Scientist: A leucine juts out beside a run of glycines at this site on the target, a macro domain-containing protein from Actinomycetes.

The target's sequence is: MTDLTVHLGDITRFPADAIVNAANPSLLGGGGVDGAIHRAAGPQLLAACRSLGGARVGEAKSTAAFGIATARMIIHTVGPVYREHEPHRAAELLADCYRHSLDLAEGMTSIAFPAISTGAYGYPAQAAAGVAVGAIRQWMTAHPSTSLRTITLVAHSAADERVLRDALAR

The starting design, an 85-residue minibinder, is: MELKKSAEERLKLLDEIISELEKKLASGSLSDDEREDLEDEIFFLKNLKAQVEEFGDSEMGKIIAKYKWYEAGNAKESLERVRSN

In silico complex, binder last:
């Protein structure tokens, strides 16, 4: 049985087998959590990411965690810029981020997600939380034999934590 | 930073912004939190500068320019202050 939980904290210090990076299509670093992950992992992460060749919106690709001692793997996924898509298409692309990241975490015991697309990319927080919870629950139903025991949504603020907890309660 | 600017124009603006932020960091009037935020922003901009140097106006360079602009935060304001006024 896999648990879906919310944690208020810093994903770069959160113990999980895999942590997810909210990346841009270059996969070559950015602001926000992407910047924090690259700073914590050190320059070997950027070097590894160069070999990935970028990613499309909705895709996910993995690397080692390098200098981030609390994780074994980093999963880089690219969320939509909300206003560039019709709302239903943005929701499909955001759901793909969760689904493809979970697929890459098969064989692991735990995975942690940051908020994806809700910062500078403009995805409304309540809608994004609904998509995240829905996509993860659907994935768990489709993968009853998964090795994953915990899936954690990491919030950086109390306001974001509340939005995620409300989405879980539905 | 505008998506239509050339790599050369973007590098010039980035150099100006990084120089200004490094002077602010060196001034010694920042709280610990303000210092950390500024150091993080300088790290972001130096990474962006290196990638603009590497990729120029190629297709990857255009992707980098577009998405880093969304992510530029305070750097965007500093750039516009320097160029717009």
């Amino acid at each position: 049985m896999t648990d879906l939980t919310v944690h208020l904290g810093d994903i770069t210090r959160f113990p999980a087998d895999a942590i997810v990076n909210a990346a841009n299509p270059s996969l070559l670093g950015g602001g926000g959590v992407d910047g924090a992950i690259h700073r914590a992992a050190g320059p070997q992460l950027l070097a590894a990411c160069r070999s990935l060749g970028g990613a499309r919106v909705g895709e996910a690709k993995s690397t080692a965690a390098f200098g981030i001692a609390t994780a074994r793997m980093i999963i880089h996924t690219v969320g939509p810029v909300y206003r560039e898509h019709e709302p239903h298409r943005a929701a499909e692309l955001l759901a793909d981020c969760y689904r493809h990241s979970l697929d890459l975490a098969e064989g692991m015991t735990s995975i942690a997600f940051p908020a994806i697309s809700t910062g500078a990319y403009g995805y409304p927080a309540q809608a994004a939380a609904g998509v995240a919870v829905g996509a993860i629950r659907q994935w768990m139903t489709a993968h009853p034999s998964t090795s994953l025991r915990t899936i954690t949504l990491v919030a950086h603020s109390a306001a974001d934590e509340r939005v995620l907890r409300d989405a879980l309660a539905r | 930073m505008e998506l239509k600017k050339s790599a050369e124009e973007r590098l010039k603006l980035l150099d100006e912004i990084i120089s200004e932020l490094e002077k602010k960091l060196a001034s010694g009037s920042l709280s610990d939190d303000e210092r950390e935020d500024l150091e993080d922003e300088i790290f972001f901009l130096k990474n962006l500068k290196a990638q603009v140097e590497e990729f120029g106006d190629s297709e990857m360079g255009k992707i980098i320019a577009k998405y880093k602009w969304y992510e530029a935060g305070n750097a965007k304001e500093s750039l516009e202050r320097v160029r717009s006024n």

How do they meet?

Colleague: Every structure and binding effect here is computed by a model, not measured. That leucine is the target's L28. Binder helix 2 runs past it, the glycines G29 to G31, and target R39 and R50. Helix 3 covers target N24 to S26 and reaches V81, E84 and Y121. Each candidate is built on and compared with the incumbent, the best design so far.

Scientist: What does mutating the binder with F43->Y + I64->N do?

Colleague: It ranks far worse. Binder Y43 rests against target R39 as F43 does, but N64 loses the isoleucine's packing against target S26.

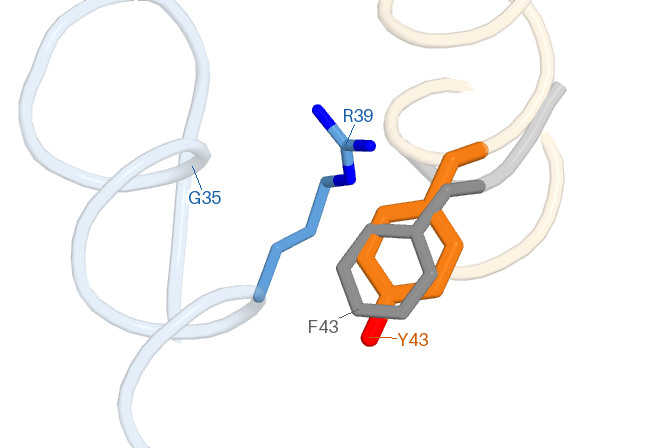
F43->Y near target G35 and R39, with the old side chain gray, the new one orange and target residues blue. Each close-up shows one of several predicted models, with close polar atoms joined by dashes; the description keeps to bonds found in a majority of the models.

Scientist: And F43->Y alone?

Colleague: That is predicted to be neutral, so the incumbent stays. The ring still lies against target R39. This points to I64->N as the previous candidate's problem, probably because a polar amide replaces a hydrophobic contact.

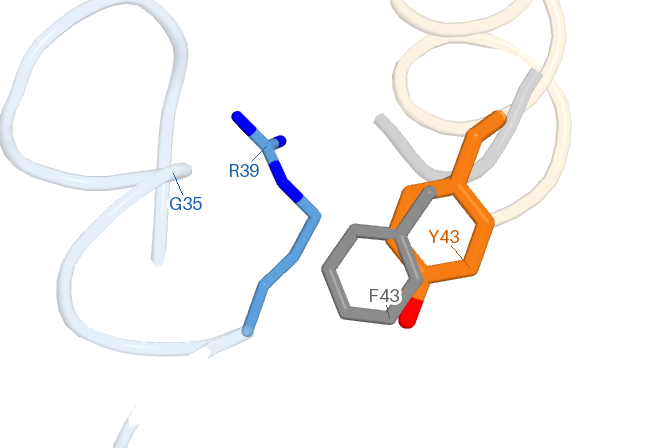
F43->Y beside target G35 and R39.

Scientist: What about Y67->I?

Colleague: Predicted affinity decreases sharply. Binder Y67 nestles among target N24, P25, V81 and Y121, whereas with isoleucine the model cannot place the binder reliably. A short, branched side chain probably cannot span that surface.

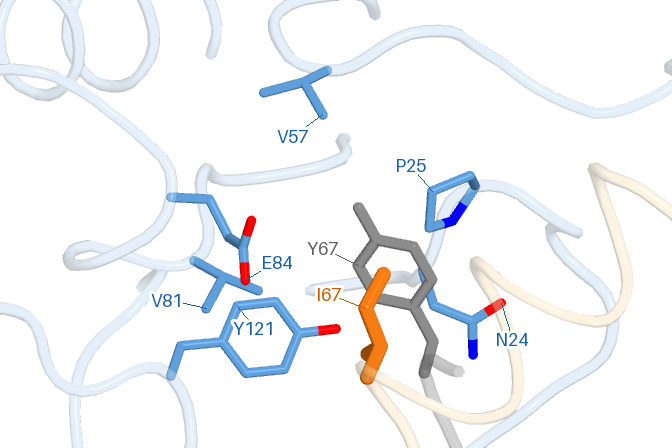
Y67->I among target N24, P25, V57, V81, E84 and Y121.

Scientist: How does F55->L + Y70->E fare?

Colleague: It is much less likely to bind, by the model. Binder L55 only grazes target L28, where F55 sits snugly, and E70 gives up the tyrosine's packing against target V81 and Y121. Binder E71 also loses Y121. Either missing ring could be responsible.

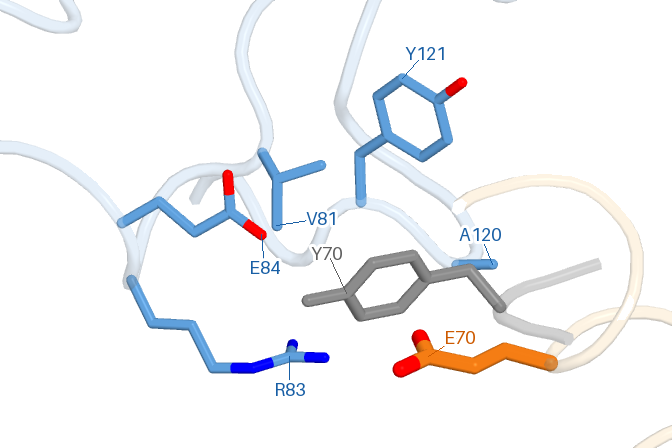
Y70->E with target V81, R83, E84, A120 and Y121.

Scientist: And F55->W + E71->R?

Colleague: The ranking hardly moves, and neither is kept. Binder W55 still covers target L28. R71 loses the glutamate's hydrogen bonds to target Y121 and the G31 backbone, merely brushing G31 and G32. Those bonds may be dispensable here, or the tryptophan may compensate.

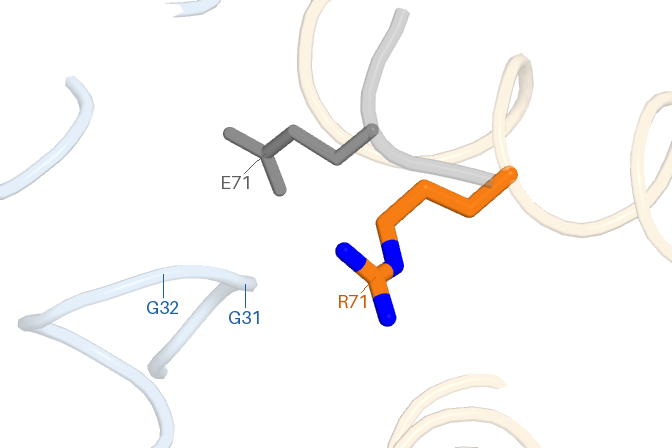
E71->R near target G31 and G32, with the old binder laid onto the new pose.

Scientist: What happens with F44->I?

Colleague: It ranks worse. Binder F44 lies over target G30 and G31, while I44 finds no lasting contact. Glycines leave their backbone exposed, which probably suits a flat ring with longer reach.

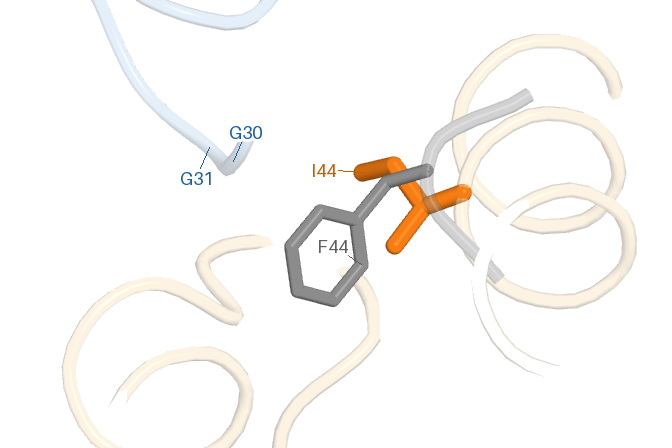
F44->I beside target G30 and G31.

Scientist: What does D40->Q + Q51->F give?

Colleague: Predicted affinity is about unchanged, so the incumbent stands. Binder Q40 loses the aspartate's salt bridge to target R39, and position 51 trades a hydrogen bond to the target's L28 backbone for packing against that leucine. Gains and losses may cancel.

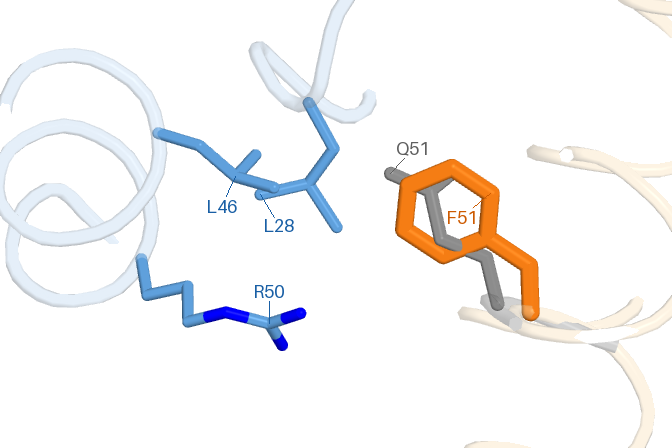
Q51->F with target L28, L46 and R50.

Scientist: And F55->Q + M60->E?

Colleague: The pair is predicted to be strongly deleterious. Binder F55 and M60 rest on target L28 and S26 respectively, and the candidate has no dependable bound arrangement. Making both polar plausibly spoils a hydrophobic patch, though their effects cannot be separated.

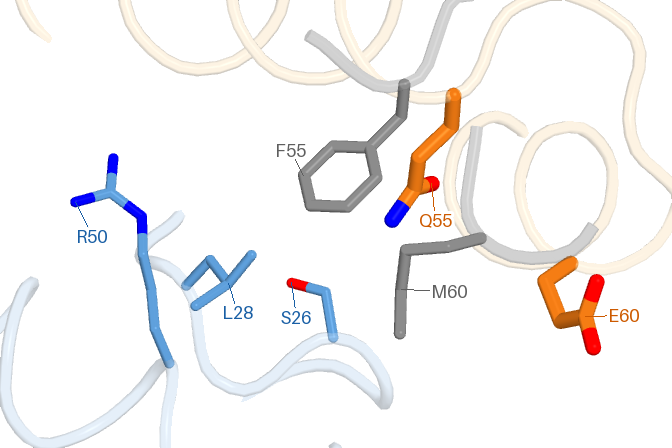
F55->Q + M60->E near target S26, L28 and R50.

Scientist: How about E54->V?

Colleague: Predicted affinity increases, and this becomes the incumbent. Binder position 54 exchanges a salt bridge with target R50 for packing against L28. Binder Q51 also moves its hydrogen bonding from target L28 to S26 and the G29 backbone. Covering the leucine may be worth more than a charge pair that competes with water.

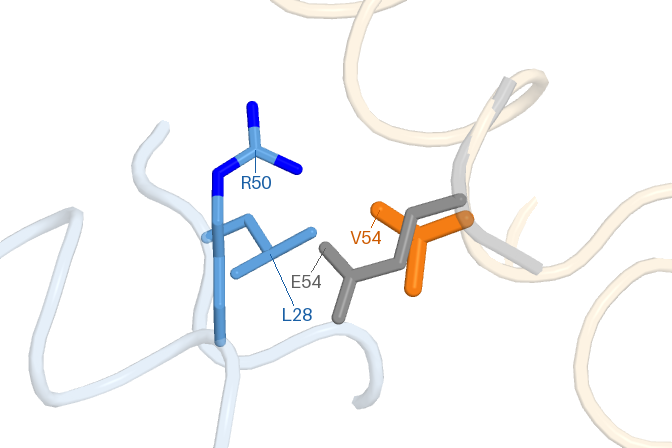
E54->V near target L28 and R50, with the old binder laid onto the new pose.

Scientist: With V54 in the binder, what does Y67->D do?

Colleague: It ranks far below the incumbent. Binder Y67 now contacts target N24, P25, V57, V81 and Y121 and hydrogen bonds to the V81 backbone. Aspartate loses all that and sits near the target's negative E84, and the binder shifts. Lost packing and repulsion probably both contribute.

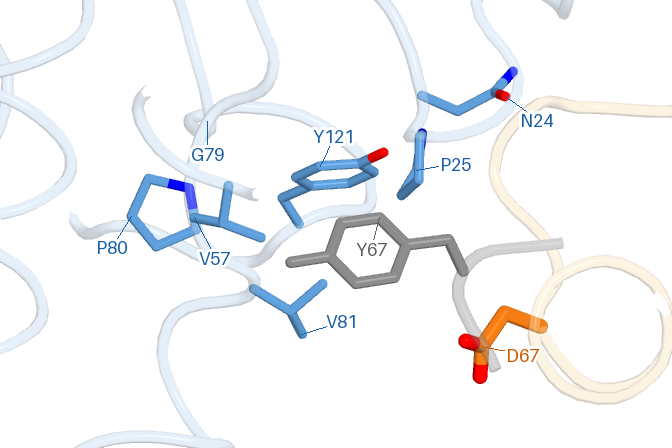
Y67->D among target N24, P25, V57, V81 and Y121.

Scientist: And M60->R?

Colleague: By the model, binding becomes much less likely. Binder M60 only skims target P25 and A55. R60 hydrogen bonds to the target's G53 backbone but approaches its positive R56, while binder N47 and Y67 lose their bonds to the target backbone. Repulsion and disturbed neighbours may outweigh the new bond.

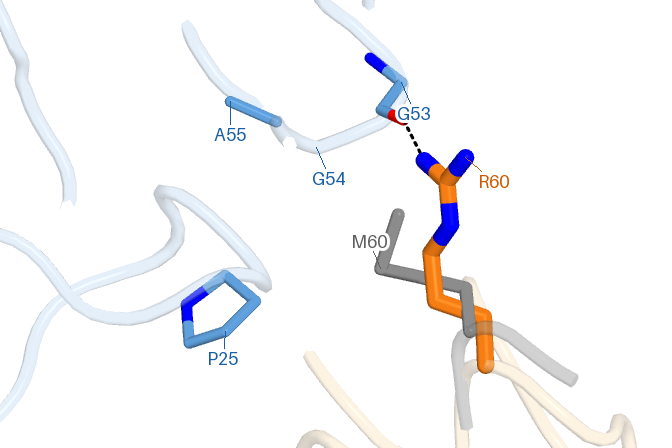
M60->R beside target P25, G53, G54 and A55.

Scientist: What comes of Q51->A + Y67->F?

Colleague: It ranks better, and both mutations join the incumbent. Binder A51 gives up hydrogen bonds to target S26 and G29. F67 keeps the tyrosine's packing without its bond to target V81, suggesting that the ring matters more than the hydroxyl. Elsewhere, binder D40 and F43 regain target R39. Neither mutation can be credited alone.

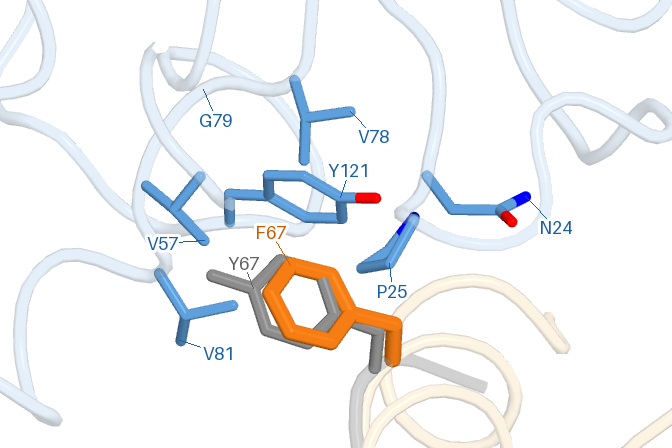
Y67->F among target N24, P25, V57, V78, V81 and Y121.

Scientist: How does F43->M + E71->Q compare?

Colleague: Predicted affinity decreases steeply. Binder F43 leans on target H38 and R39, and E71 hydrogen bonds to target N24 and Y121. Neither replacement holds a steady contact, and the salt bridges to target R39 and R50 also go. The damage could come from either helix.

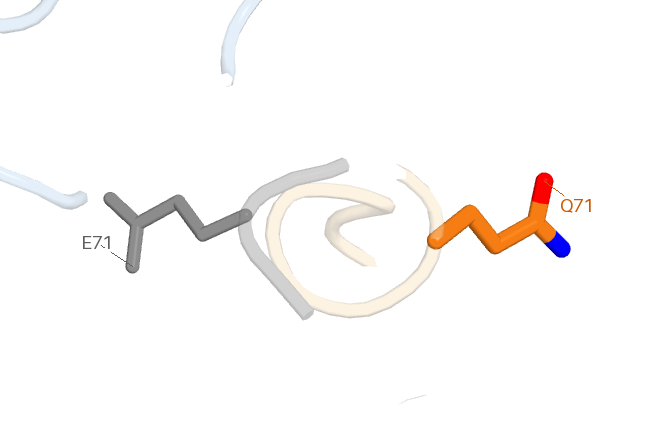
E71->Q, with the old binder laid onto the new pose and no target residue close enough to draw.

Scientist: And V54->Q + F55->G?

Colleague: That candidate ranks far worse. In the incumbent, binder V54 covers target L28 and F55 meets target S26 and G53. Without them, no convincing placement emerges. Lost hydrophobic surface is a likely cause, and glycine may also loosen the helix.

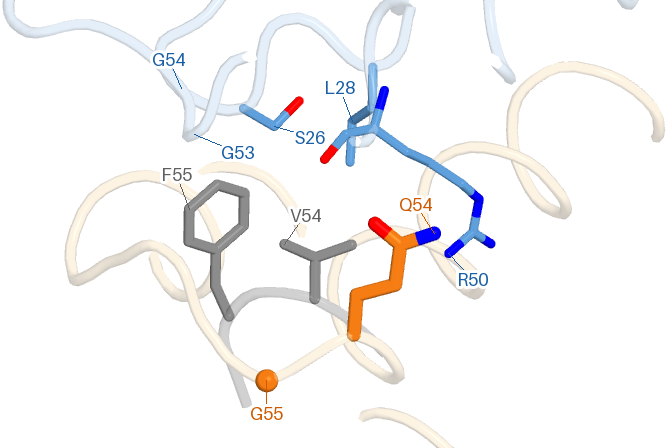
V54->Q + F55->G laid onto the earlier pose, near target S26, L28, R50, G53 and G54.

Scientist: What about K66->Q + K68->R?

Colleague: The predicted effect is neutral, and neither is carried forward. Binder Q66 replaces a salt bridge to target E84 with a hydrogen bond. R68 swaps a bond to the target's G29 backbone for packing against N24. These look like roughly even exchanges.

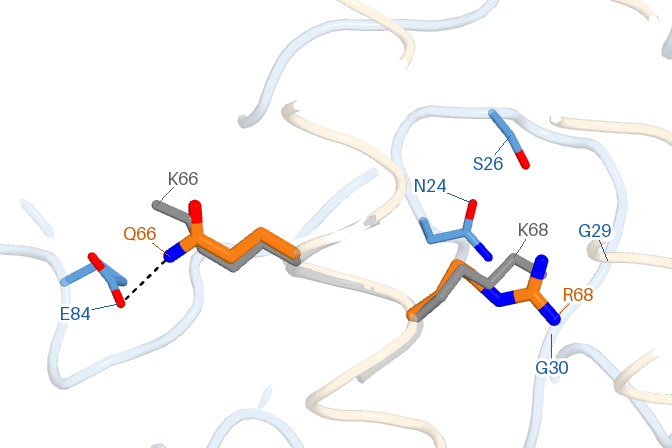
K66->Q + K68->R with target N24, S26, G29, G30 and E84.

Scientist: What follows from V54->W + E71->H?

Colleague: A large decrease in predicted affinity. Binder W54 keeps target L28 and adds packing and a backbone hydrogen bond at target R50, but binder E53 loses its salt bridge there. H71 touches target A120 instead of bonding to N24 and Y121. The tryptophan's bulk or the lost polar contacts could explain it.

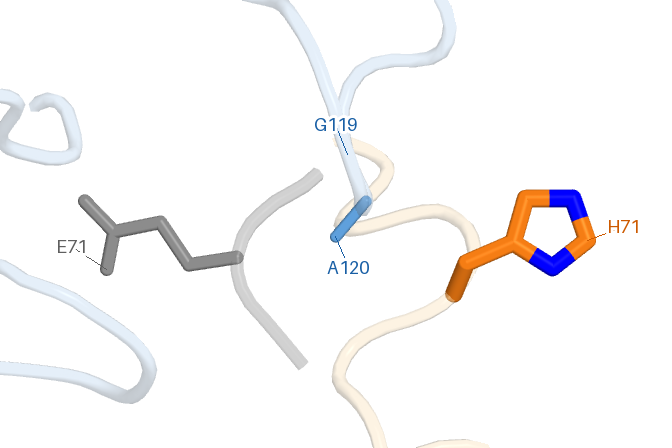
E71->H near target G119 and A120, with the old binder laid onto the new pose.

Scientist: And E53->W + Y70->S?

Colleague: Together they are predicted to be highly deleterious. Binder E53 pairs with target R50, while Y70 lies against target V81, R83 and Y121 and hydrogen bonds to E84. The candidate's placement is too uncertain to read contacts from. Removing Y70 again accompanies a large drop, but again alongside another mutation.

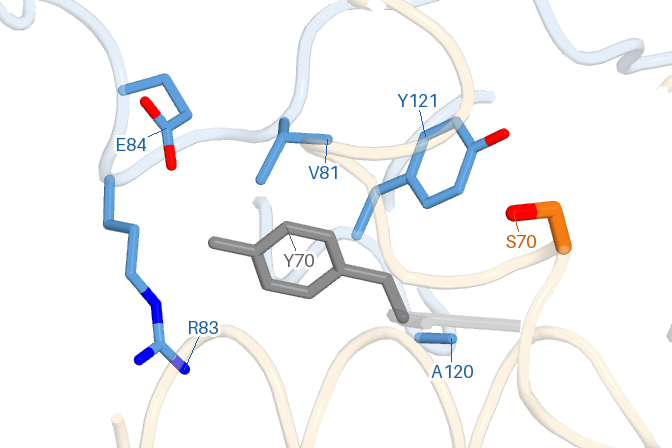
Y70->S laid onto the earlier pose, near target V81, R83, E84, A120 and Y121.

Scientist: What does K68->Y do?

Colleague: It is predicted to be beneficial and enters the incumbent. Binder Y68 keeps the lysine's hydrogen bond to the target's G29 backbone, adds bonds to N24 and S26, and settles against N24 and G29. Binder F44 also gains packing against target G30 and G31, and F55 against L28. A ring with a polar tip seems well suited to this loop of small and polar residues.

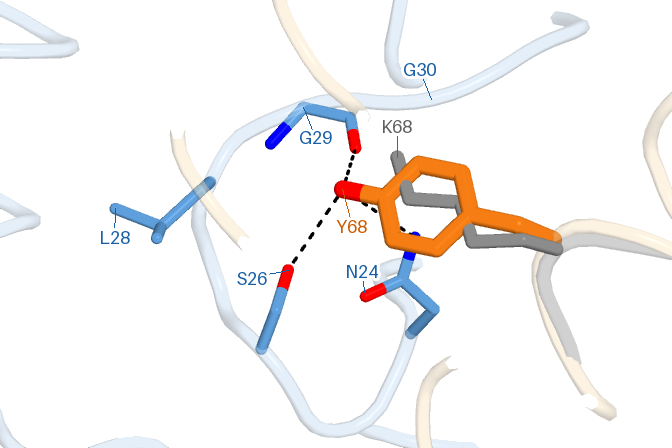
K68->Y beside target N24, S26, L28, G29 and G30.

Scientist: Which design is best overall?

Colleague: The one carrying Q51->A + E54->V + Y67->F + K68->Y. It ranks far better than the start, and its interface is predicted with confidence.

Its sequence is: MELKKSAEERLKLLDEIISELEKKLASGSLSDDEREDLEDEIFFLKNLKAAVEVFGDSEMGKIIAKFYWYEAGNAKESLERVRSN

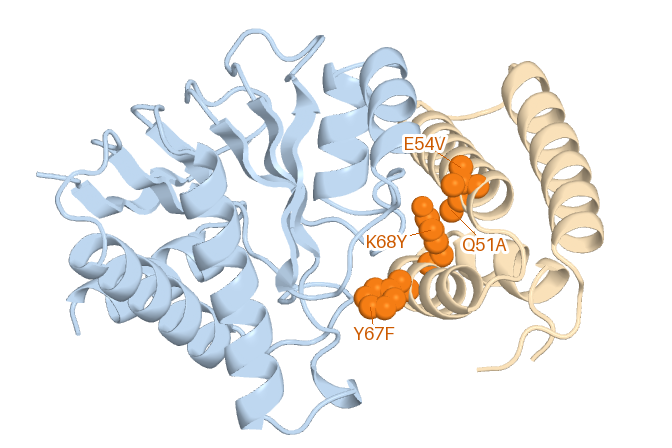
The final complex, with the target pale blue, the binder pale orange and side chains that differ from the start as orange spheres.

Scientist: So what does this target want from a binder?

Colleague: On binder helix 3, the predictions favor an aromatic ring at 67 against target N24, P25, V57, V81 and Y121, and a tyrosine at 68 bonding to the loop from N24 to G29. They also favor a hydrophobic residue at binder position 64, and probably Y70, though that evidence comes only from paired mutations. The case for binder E71 is less clear, since one candidate loses it at no apparent cost.

On helix 2, they favor valine at 54 and probably a large aromatic at 55 over target L28, with binder F44 lying across the glycines. Alanine suffices at binder position 51, and either phenylalanine or tyrosine serves at 43.

They disfavor replacing the binder's rings at 44 and 67 with smaller side chains, making its hydrophobic contacts polar, and placing like charges near target E84 or R56. Individual salt bridges appear exchangeable, so the predictions put close packing over the target's loops first, with hydrogen bonds added where they preserve it.